Side-chain replacements in a nanobody designed against a Rhizobium DUF6894 protein

Target, a DUF6894 domain-containing protein from an unclassified Rhizobium, possibly a single domain of it: MPIYFLHIRHSDSVDEDLEGASFDTLDEATSNAAGALRELVAQNLRAARQIDIYGIEITDPTGAVVASVSVEDAVLRELYQKDR

Starting nanobody (VHH): DVQLVESGGGLVNPGGSLRLSCAASGRTFSIVAMGWFRQAPGKEREFVVAISTRGRTEDAVSLEGRFTISRDNAKNTVYLQINSLRPEDTAVYYCASNPYWFGLRYFPNEEFLYWGQGTLVTVSS

Backbone model:
Amino acid sequence: MPIYFLHIRHSDSVDEDLEGASFDTLDEATSNAAGALRELVAQNLRAARQIDIYGIEITDPTGAVVASVSVEDAVLRELYQKDR
Amino acid sequence: DVQLVESGGGLVNPGGSLRLSCAASGRTFSIVAMGWFRQAPGKEREFVVAISTRGRTEDAVSLEGRFTISRDNAKNTVYLQINSLRPEDTAVYYCASNPYWFGLRYFPNEEFLYWGQGTLVTVSS
Repeated sequence: MPIYFLHIRHSDSVDEDLEGASFDTLDEATSNAAGALRELVAQNLRAARQIDIYGIEITDPTGAVVASVSVEDAVLRELYQKDR
Repeated sequence: DVQLVESGGGLVNPGGSLRLSCAASGRTFSIVAMGWFRQAPGKEREFVVAISTRGRTEDAVSLEGRFTISRDNAKNTVYLQINSLRPEDTAVYYCASNPYWFGLRYFPNEEFLYWGQGTLVTVSS
């Protein structure tokens, strides 16, 4: 089972995923990362906190970047698609 | 679309031990962070312990290590071992999960998305 690391990007830093998680495929890891971003944004909105989360960078065990998900794509695209 | 079913609660004597189980179904078997919470009569629900998909645990410091979580991914089940039971441990114990991988960086998380029905533990006085 492949292991992927989901690092959370902030404006000036990265909150590194030191543990990683197993996903059957990169597509599943990417879909989970998008859901995590939506949930993190929702948590900050409910708390009336400034949102300083920009995306998730997905790496493999060698440290290679294999995918990334932006808040723009995961959150804003979903909002505008529902409006249409 | 995660269902959580707790079991193993009951009446125990002070100083005893009890093992609770939480069976998870749905899309939980590889990526779910799982946790245990409890709510005593007249009190707010409180965090007890959580475990990551790869076995890293976090526990409430005030419980002094008397509560141990473990998981069996093949059975989609998590366990809570409660040792040295005291009357103040009397509560309904809830299993909870978050289907998204945050690396337990937001743990304890009052935003666990799925919750079980609870199992009652009563410690006699």

The site comprised target strand residues L6 and I8, the acidic stretch from D15 to E19 and the loop residues after it, and a helical face bearing N32, G35, A36, E39 and L40. The nanobody's CDR3 lay across these elements, while its CDR2 met target E19 through S52, R54 and R56. Numbering runs sequentially along each chain and follows no antibody scheme.

All structures and effects reported here came from a structural model and, though likely, have not been verified by experiment. Every replacement was in the nanobody, and each design was built on and compared with the reference, the best design up to that point.

1. R105E reversed the charge of a CDR3 arginine that hydrogen-bonded to the backbone of target L6 and D15 and lay against target I8, D15 and D17. Computed binding went down. The model could not place the variant reliably, but a carboxylate cannot donate those hydrogen bonds and was probably repelled by the two aspartates.

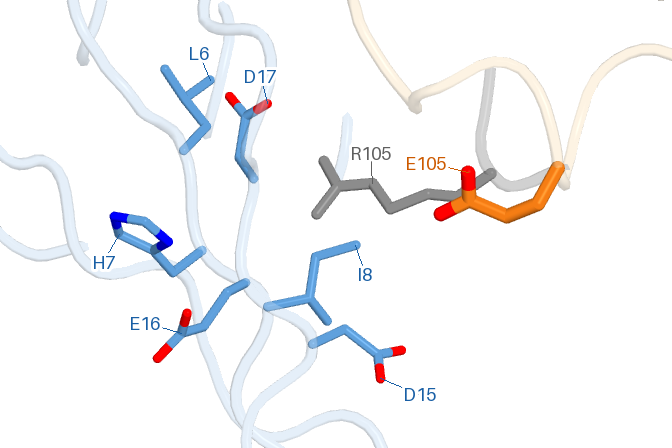
R105E near target L6, I8, D15 and D17, with the old side chain in gray, the new one in orange and target residues in blue. Only one of the repeated predictions is pictured each time, with dashes for its possible hydrogen bonds; some don't hold up in repeat predictions, and the text doesn't count them.

2. S30L/R54T changed a CDR1 serine that grazed target S22 and a CDR2 arginine that rested on target E19. The pair underperformed in silico and gave no dependable binding geometry. Losing a long, positive side chain beside a glutamate was a plausible cause, although the leucine may also have contributed.

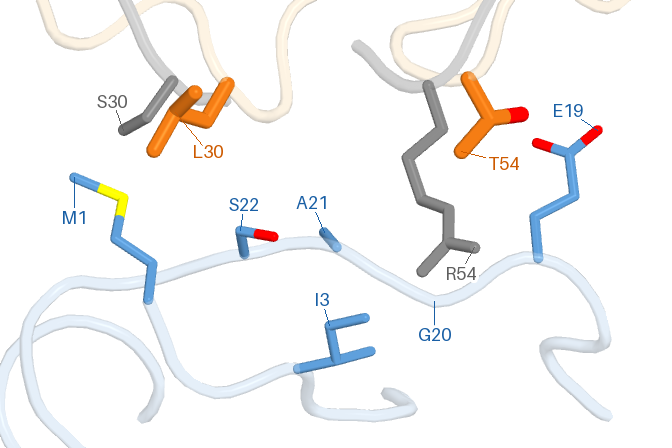
S30L/R54T beside target E19, G20, A21 and S22.

3. W101Y/L104H altered two CDR3 positions. W101 contacted target L6, D17, E19, G20 and A21, with a hydrogen bond to D17 and another from its own backbone to target N32, whereas L104 had no lasting contact. The design was predicted to improve binding and became the reference. Y101 kept both hydrogen bonds, added one to the backbone of target G20 and gained contact with target F23 while losing E19. H104 now lay against that glutamate and bonded to target D17 through its backbone. These gains apparently outweighed the loss of the bond from P99 to target N32 and of the R105 contacts with target L6 and D17. Both new rings can hydrogen-bond, which may suit this partly polar surface, but their contributions were not separated.

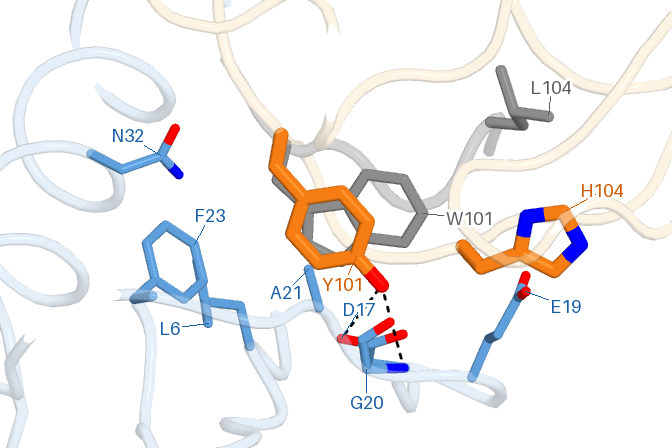
W101Y/L104H among target L6, D17, E19, G20, A21, F23 and N32.

4. I31V removed one methyl group from a CDR1 side chain that sat against target A21 and F23. Computed binding went up, and V31 was carried forward. Valine touched the same two residues, so the contacts did not explain the gain; the smaller side chain may simply have fitted more easily.

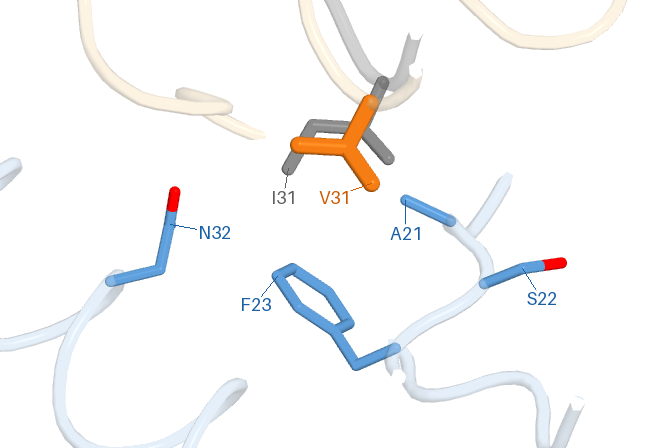
I31V next to target A21 and F23.

5. R54Y put an aromatic ring in place of the CDR2 arginine, which lay along target E19 and hydrogen-bonded to its backbone. The replacement was expected to reduce affinity sharply. Y54 made its contact and hydrogen bond with target G20 instead. Elsewhere, Y100 gained target E39 and L113 gained target Q43, while V31 lost target F23 and F102 lost target E39. A rigid, neutral ring probably could not follow E19 as the flexible arginine had, and it seemed to shift the wider interface.

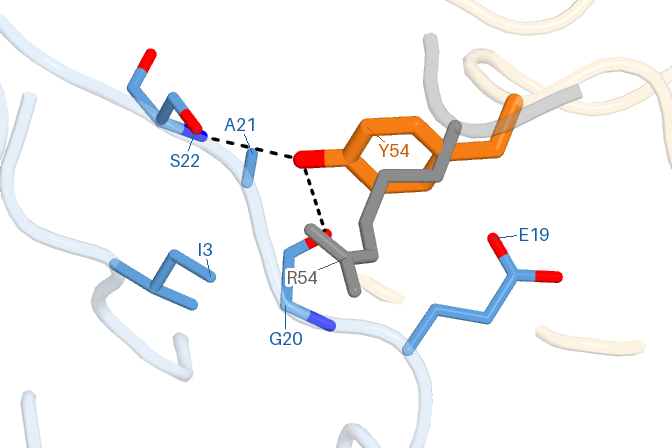
R54Y near target E19, G20 and A21.

6. T53I/G103A enlarged a CDR2 threonine that rested on target A21 and a CDR3 glycine at the edge of contact with target L6 and D17. This design underperformed the reference by a wide margin in silico. I53 only brushed target E19, G20 and A21, and A103 pressed against target D17. The isoleucine may have fitted poorly, or the added methyl at 103 may have crowded the aspartate or restricted the loop.

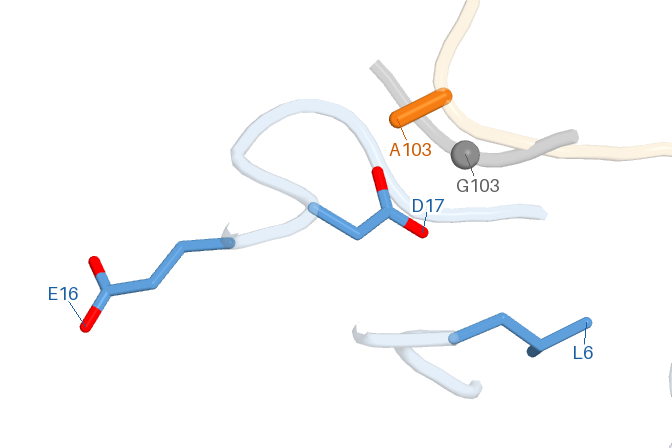
G103A beside target L6, E16 and D17.

7. R54G removed the CDR2 side chain that ran along target E19 and bonded to its backbone. It was predicted to impair binding, though less severely than tyrosine had. G54 formed a hydrogen bond to target E19 through its own backbone but offered no packing or charge. The comparison suggested that an ill-fitting side chain cost more here than a missing one.

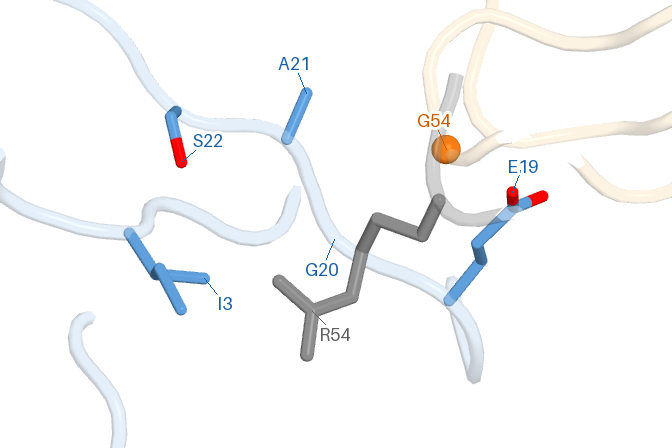
R54G near target E19 and G20.

8. Y101F/R105P took the hydroxyl from Y101, which hydrogen-bonded to target D17 and the G20 backbone and packed among target L6, A21 and F23. It also put proline in place of R105, by then only loosely in touch with target I8 and D15. Computed binding fell steeply, and the placement of the nanobody became uncertain. Phenylalanine cannot make side-chain hydrogen bonds, while proline removes a positive charge and constrains the backbone, so either could have been responsible.

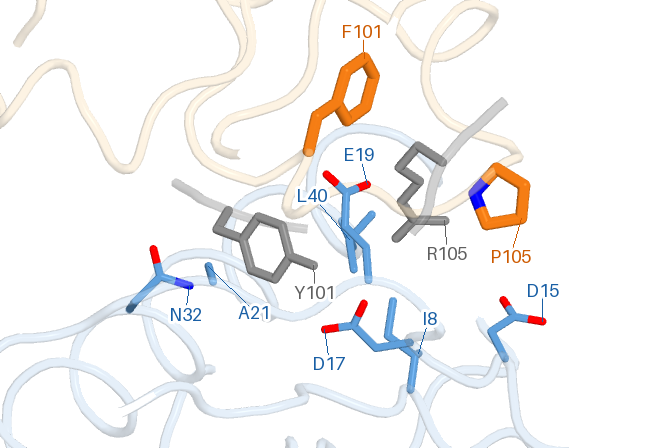
Y101F/R105P laid onto the reference pose, near target I8, D15, D17, E19, A21 and N32.

9. S52T/R54I changed two CDR2 residues that converged on target E19, with S52 hydrogen-bonding to it and R54 lying along it and bonding to its backbone. A large loss of affinity was expected. T52 kept its hydrogen bond and added packing, and I54 still touched the glutamate but no longer bonded to it. As with the other replacements of R54, the missing long, positive side chain was a likely factor, although crowding by threonine could not be excluded.

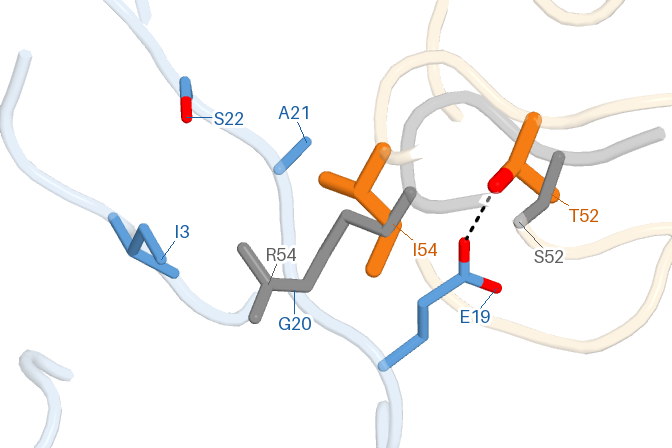
S52T/R54I around target E19, G20 and A21.

10. Y100W/E111D combined two CDR3 replacements. Y100 lay on the target helix at N32, G35 and A36, and E111 contacted target Q43 and formed a salt bridge with target R46. In silico, the variant underperformed badly. W100 kept the helix contacts and extended to target E39, D111 hydrogen-bonded to target Q43 without the salt bridge, and H104 gained contact and a hydrogen bond with target E16. The contacts gave no clear explanation, though the larger indole may have sat less well on the helix. More contacts did not guarantee better predicted binding.

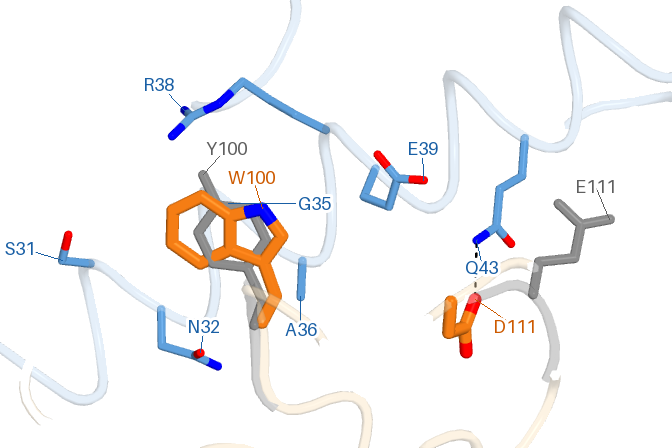
Y100W/E111D along target N32, G35, A36, E39 and Q43.

11. P108R/L113N replaced a CDR3 proline with no persistent target contact and a CDR3 leucine that just reached target E39. The pair was expected to enhance affinity, and both replacements entered the reference. N113 hydrogen-bonded to target E39, plausibly because an amide suits a carboxylate better than a hydrocarbon does. R108 made no stable contact, but nearby E110 gained a salt bridge with target R49. Removing the proline may have let the loop adjust, so the gain could not be assigned to N113 alone.

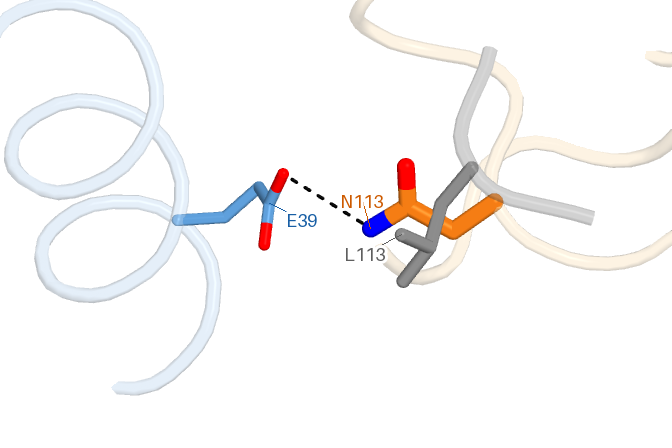
L113N beside target E39.

12. Y101R/E110I changed the tyrosine that bridged target L6, D17, G20, A21, F23 and N32, together with a CDR3 glutamate that contacted target Q43, bonded to it through the backbone and paired with target R49. The design was predicted to impair binding severely. R101 formed salt bridges with target D17 and E19 and kept L6 and N32, but lost G20, A21 and F23, while I110 had no lasting contact. R56 gained packing on target E19, but V31, T53 and R54 each lost an interaction. The new charge pairs apparently could not make up for losing both the ring and the E110 contacts.

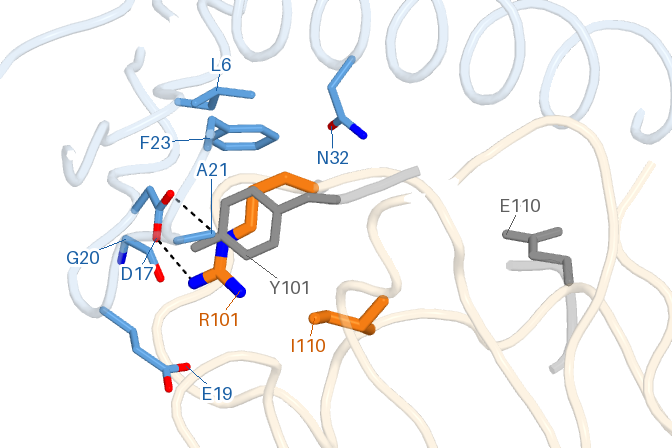
Y101R/E110I, with target L6, D17, E19, G20, A21, F23 and N32 drawn.

13. Y100L/G103A replaced the tyrosine covering target N32, G35, A36 and E39 and the glycine that skimmed target L6 and D17. Computed binding dropped markedly, and the model settled on no reliable arrangement. Leucine may have covered the helix poorly. Alanine at 103 had now featured in two unfavorable pairs, which cast suspicion on it without isolating its effect.

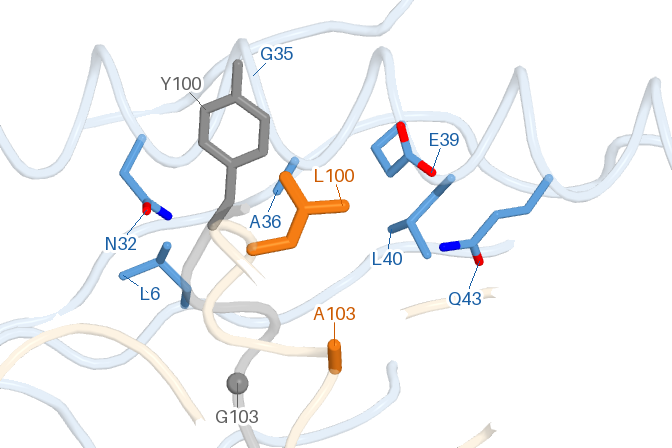
Y100L/G103A laid onto the reference pose, near target L6, N32, G35, A36 and E39.

14. Y106D/E111D introduced two aspartates into CDR3. Y106 had touched target I8 and L40 at the start but no longer held a steady contact, and E111 now only grazed target L40 and Q43. This design outperformed the reference in silico and replaced it. D106 also stayed clear of the target, while D111 hydrogen-bonded to target Q43, perhaps because the shorter side chain held its carboxylate at a better distance. Since E111D had also been part of design 10, the result pointed toward Y100W as the problem there, although the backgrounds differed.

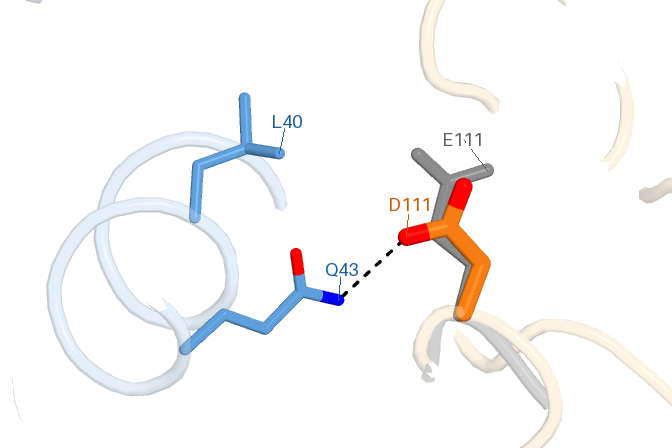
E111D near target L40 and Q43.

15. D111E restored the longer acid at the position that hydrogen-bonded to target Q43, leaving D106 in place. Computed binding went down sharply. E111 made only a glancing contact with that glutamine, and neighboring E110 lost its hydrogen bond and packing with target Q43 and its salt bridge with target R49. This single replacement isolated the value of D111 in this background. With charge unchanged, one extra methylene seemed enough to unseat this part of the loop.

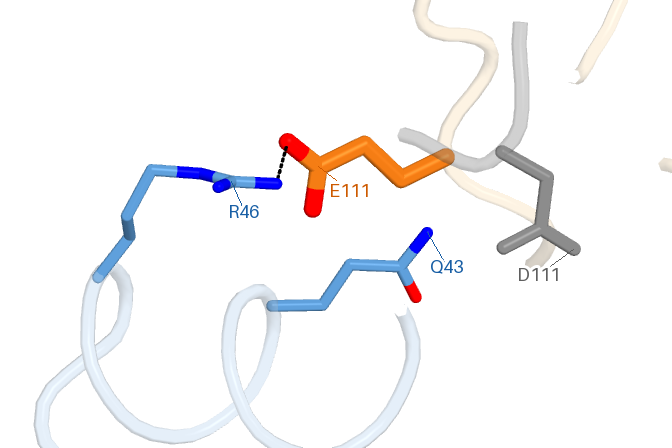
D111E near target Q43 and R46.

16. Y100L, this time alone, removed the ring that lay over target N32, G35, A36 and E39. It was expected to reduce affinity greatly. L100 retained only a faint contact with target A36. T53 also lost target A21, R54 lost the bond from its backbone to target E19, and H104 lost target L18. Glycine and alanine leave a flat patch on a helix, and tyrosine probably matched it better than either branched leucine or larger tryptophan. Y100L could therefore have accounted for design 13 without G103A.

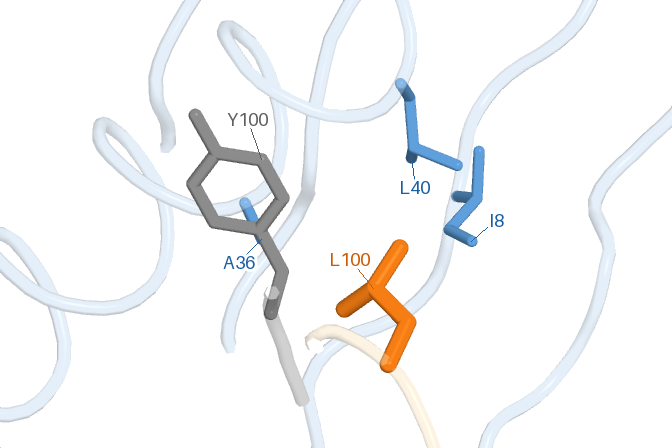
Y100L with the reference laid onto the new pose, near target I8, A36 and L40.

17. F102G/D111E removed a CDR3 ring that packed against target A36, E39 and L40 and lengthened the aspartate bonded to target Q43. The combination was predicted to impair binding heavily and yielded no trustworthy pose. Glycine would leave a hydrophobic patch of the helix uncovered, but D111E had been very unfavorable alone, so the separate cost of losing F102 remained unknown.

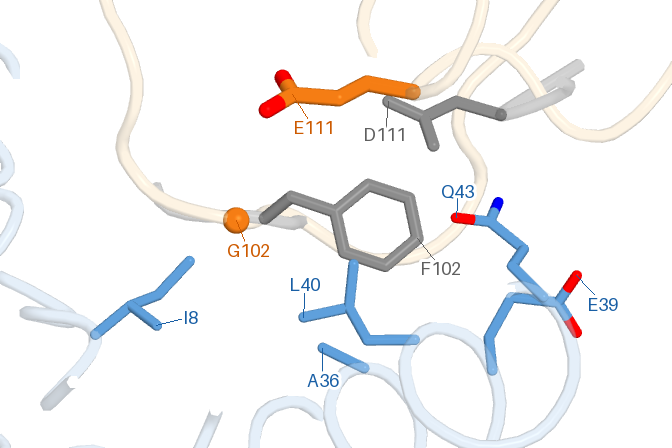
F102G/D111E near target A36, E39, L40 and Q43.

Design 14 was the best overall. It carried I31V/W101Y/L104H/Y106D/P108R/E111D/L113N, far outperformed the starting nanobody in silico and had a confidently modelled interface.

Final nanobody: DVQLVESGGGLVNPGGSLRLSCAASGRTFSVVAMGWFRQAPGKEREFVVAISTRGRTEDAVSLEGRFTISRDNAKNTVYLQINSLRPEDTAVYYCASNPYYFGHRDFRNEDFNYWGQGTLVTVSS

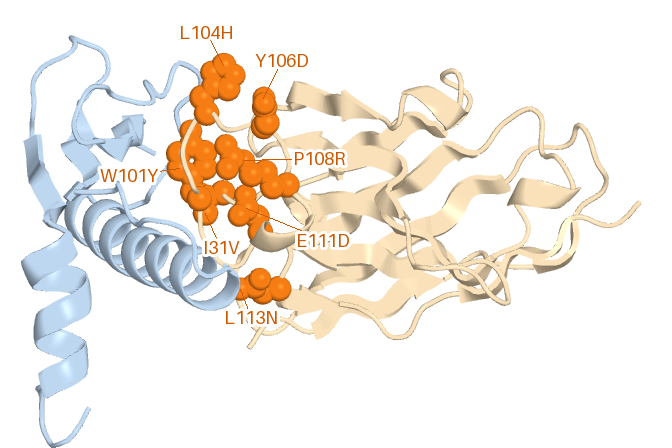
The final complex, with the target in pale blue, the nanobody in pale orange and side chains that differ from the start as orange spheres.

Overall, the predictions favored an interface centered on three consecutive CDR3 aromatics. Y100 covered the flat helical patch at target G35 and A36, Y101 combined packing on target L6, A21 and F23 with hydrogen bonds to target D17 and G20, and F102, never varied alone, covered target A36 and L40. Along the acidic target loop, they favored hydrogen-bond donors and positive charge: S52, R54 and the unvaried R56 around target E19, with H104 beside target D17. Small residues flanked these contacts, with valine preferred to isoleucine at 31 and T53 and G103 retained. Farther along the helix, the preferred partners were polar: N113 for target E39, the short acid D111 for target Q43, and E110 for target Q43 and R49.

The predictions disfavored an acid at 105, each replacement tried for R54, leucine at 100 and, in the final background, glutamate at 111. Evidence from paired replacements also argued, less firmly, against tryptophan at 100, losing the hydroxyl or ring at 101, and added bulk at 53 or 103.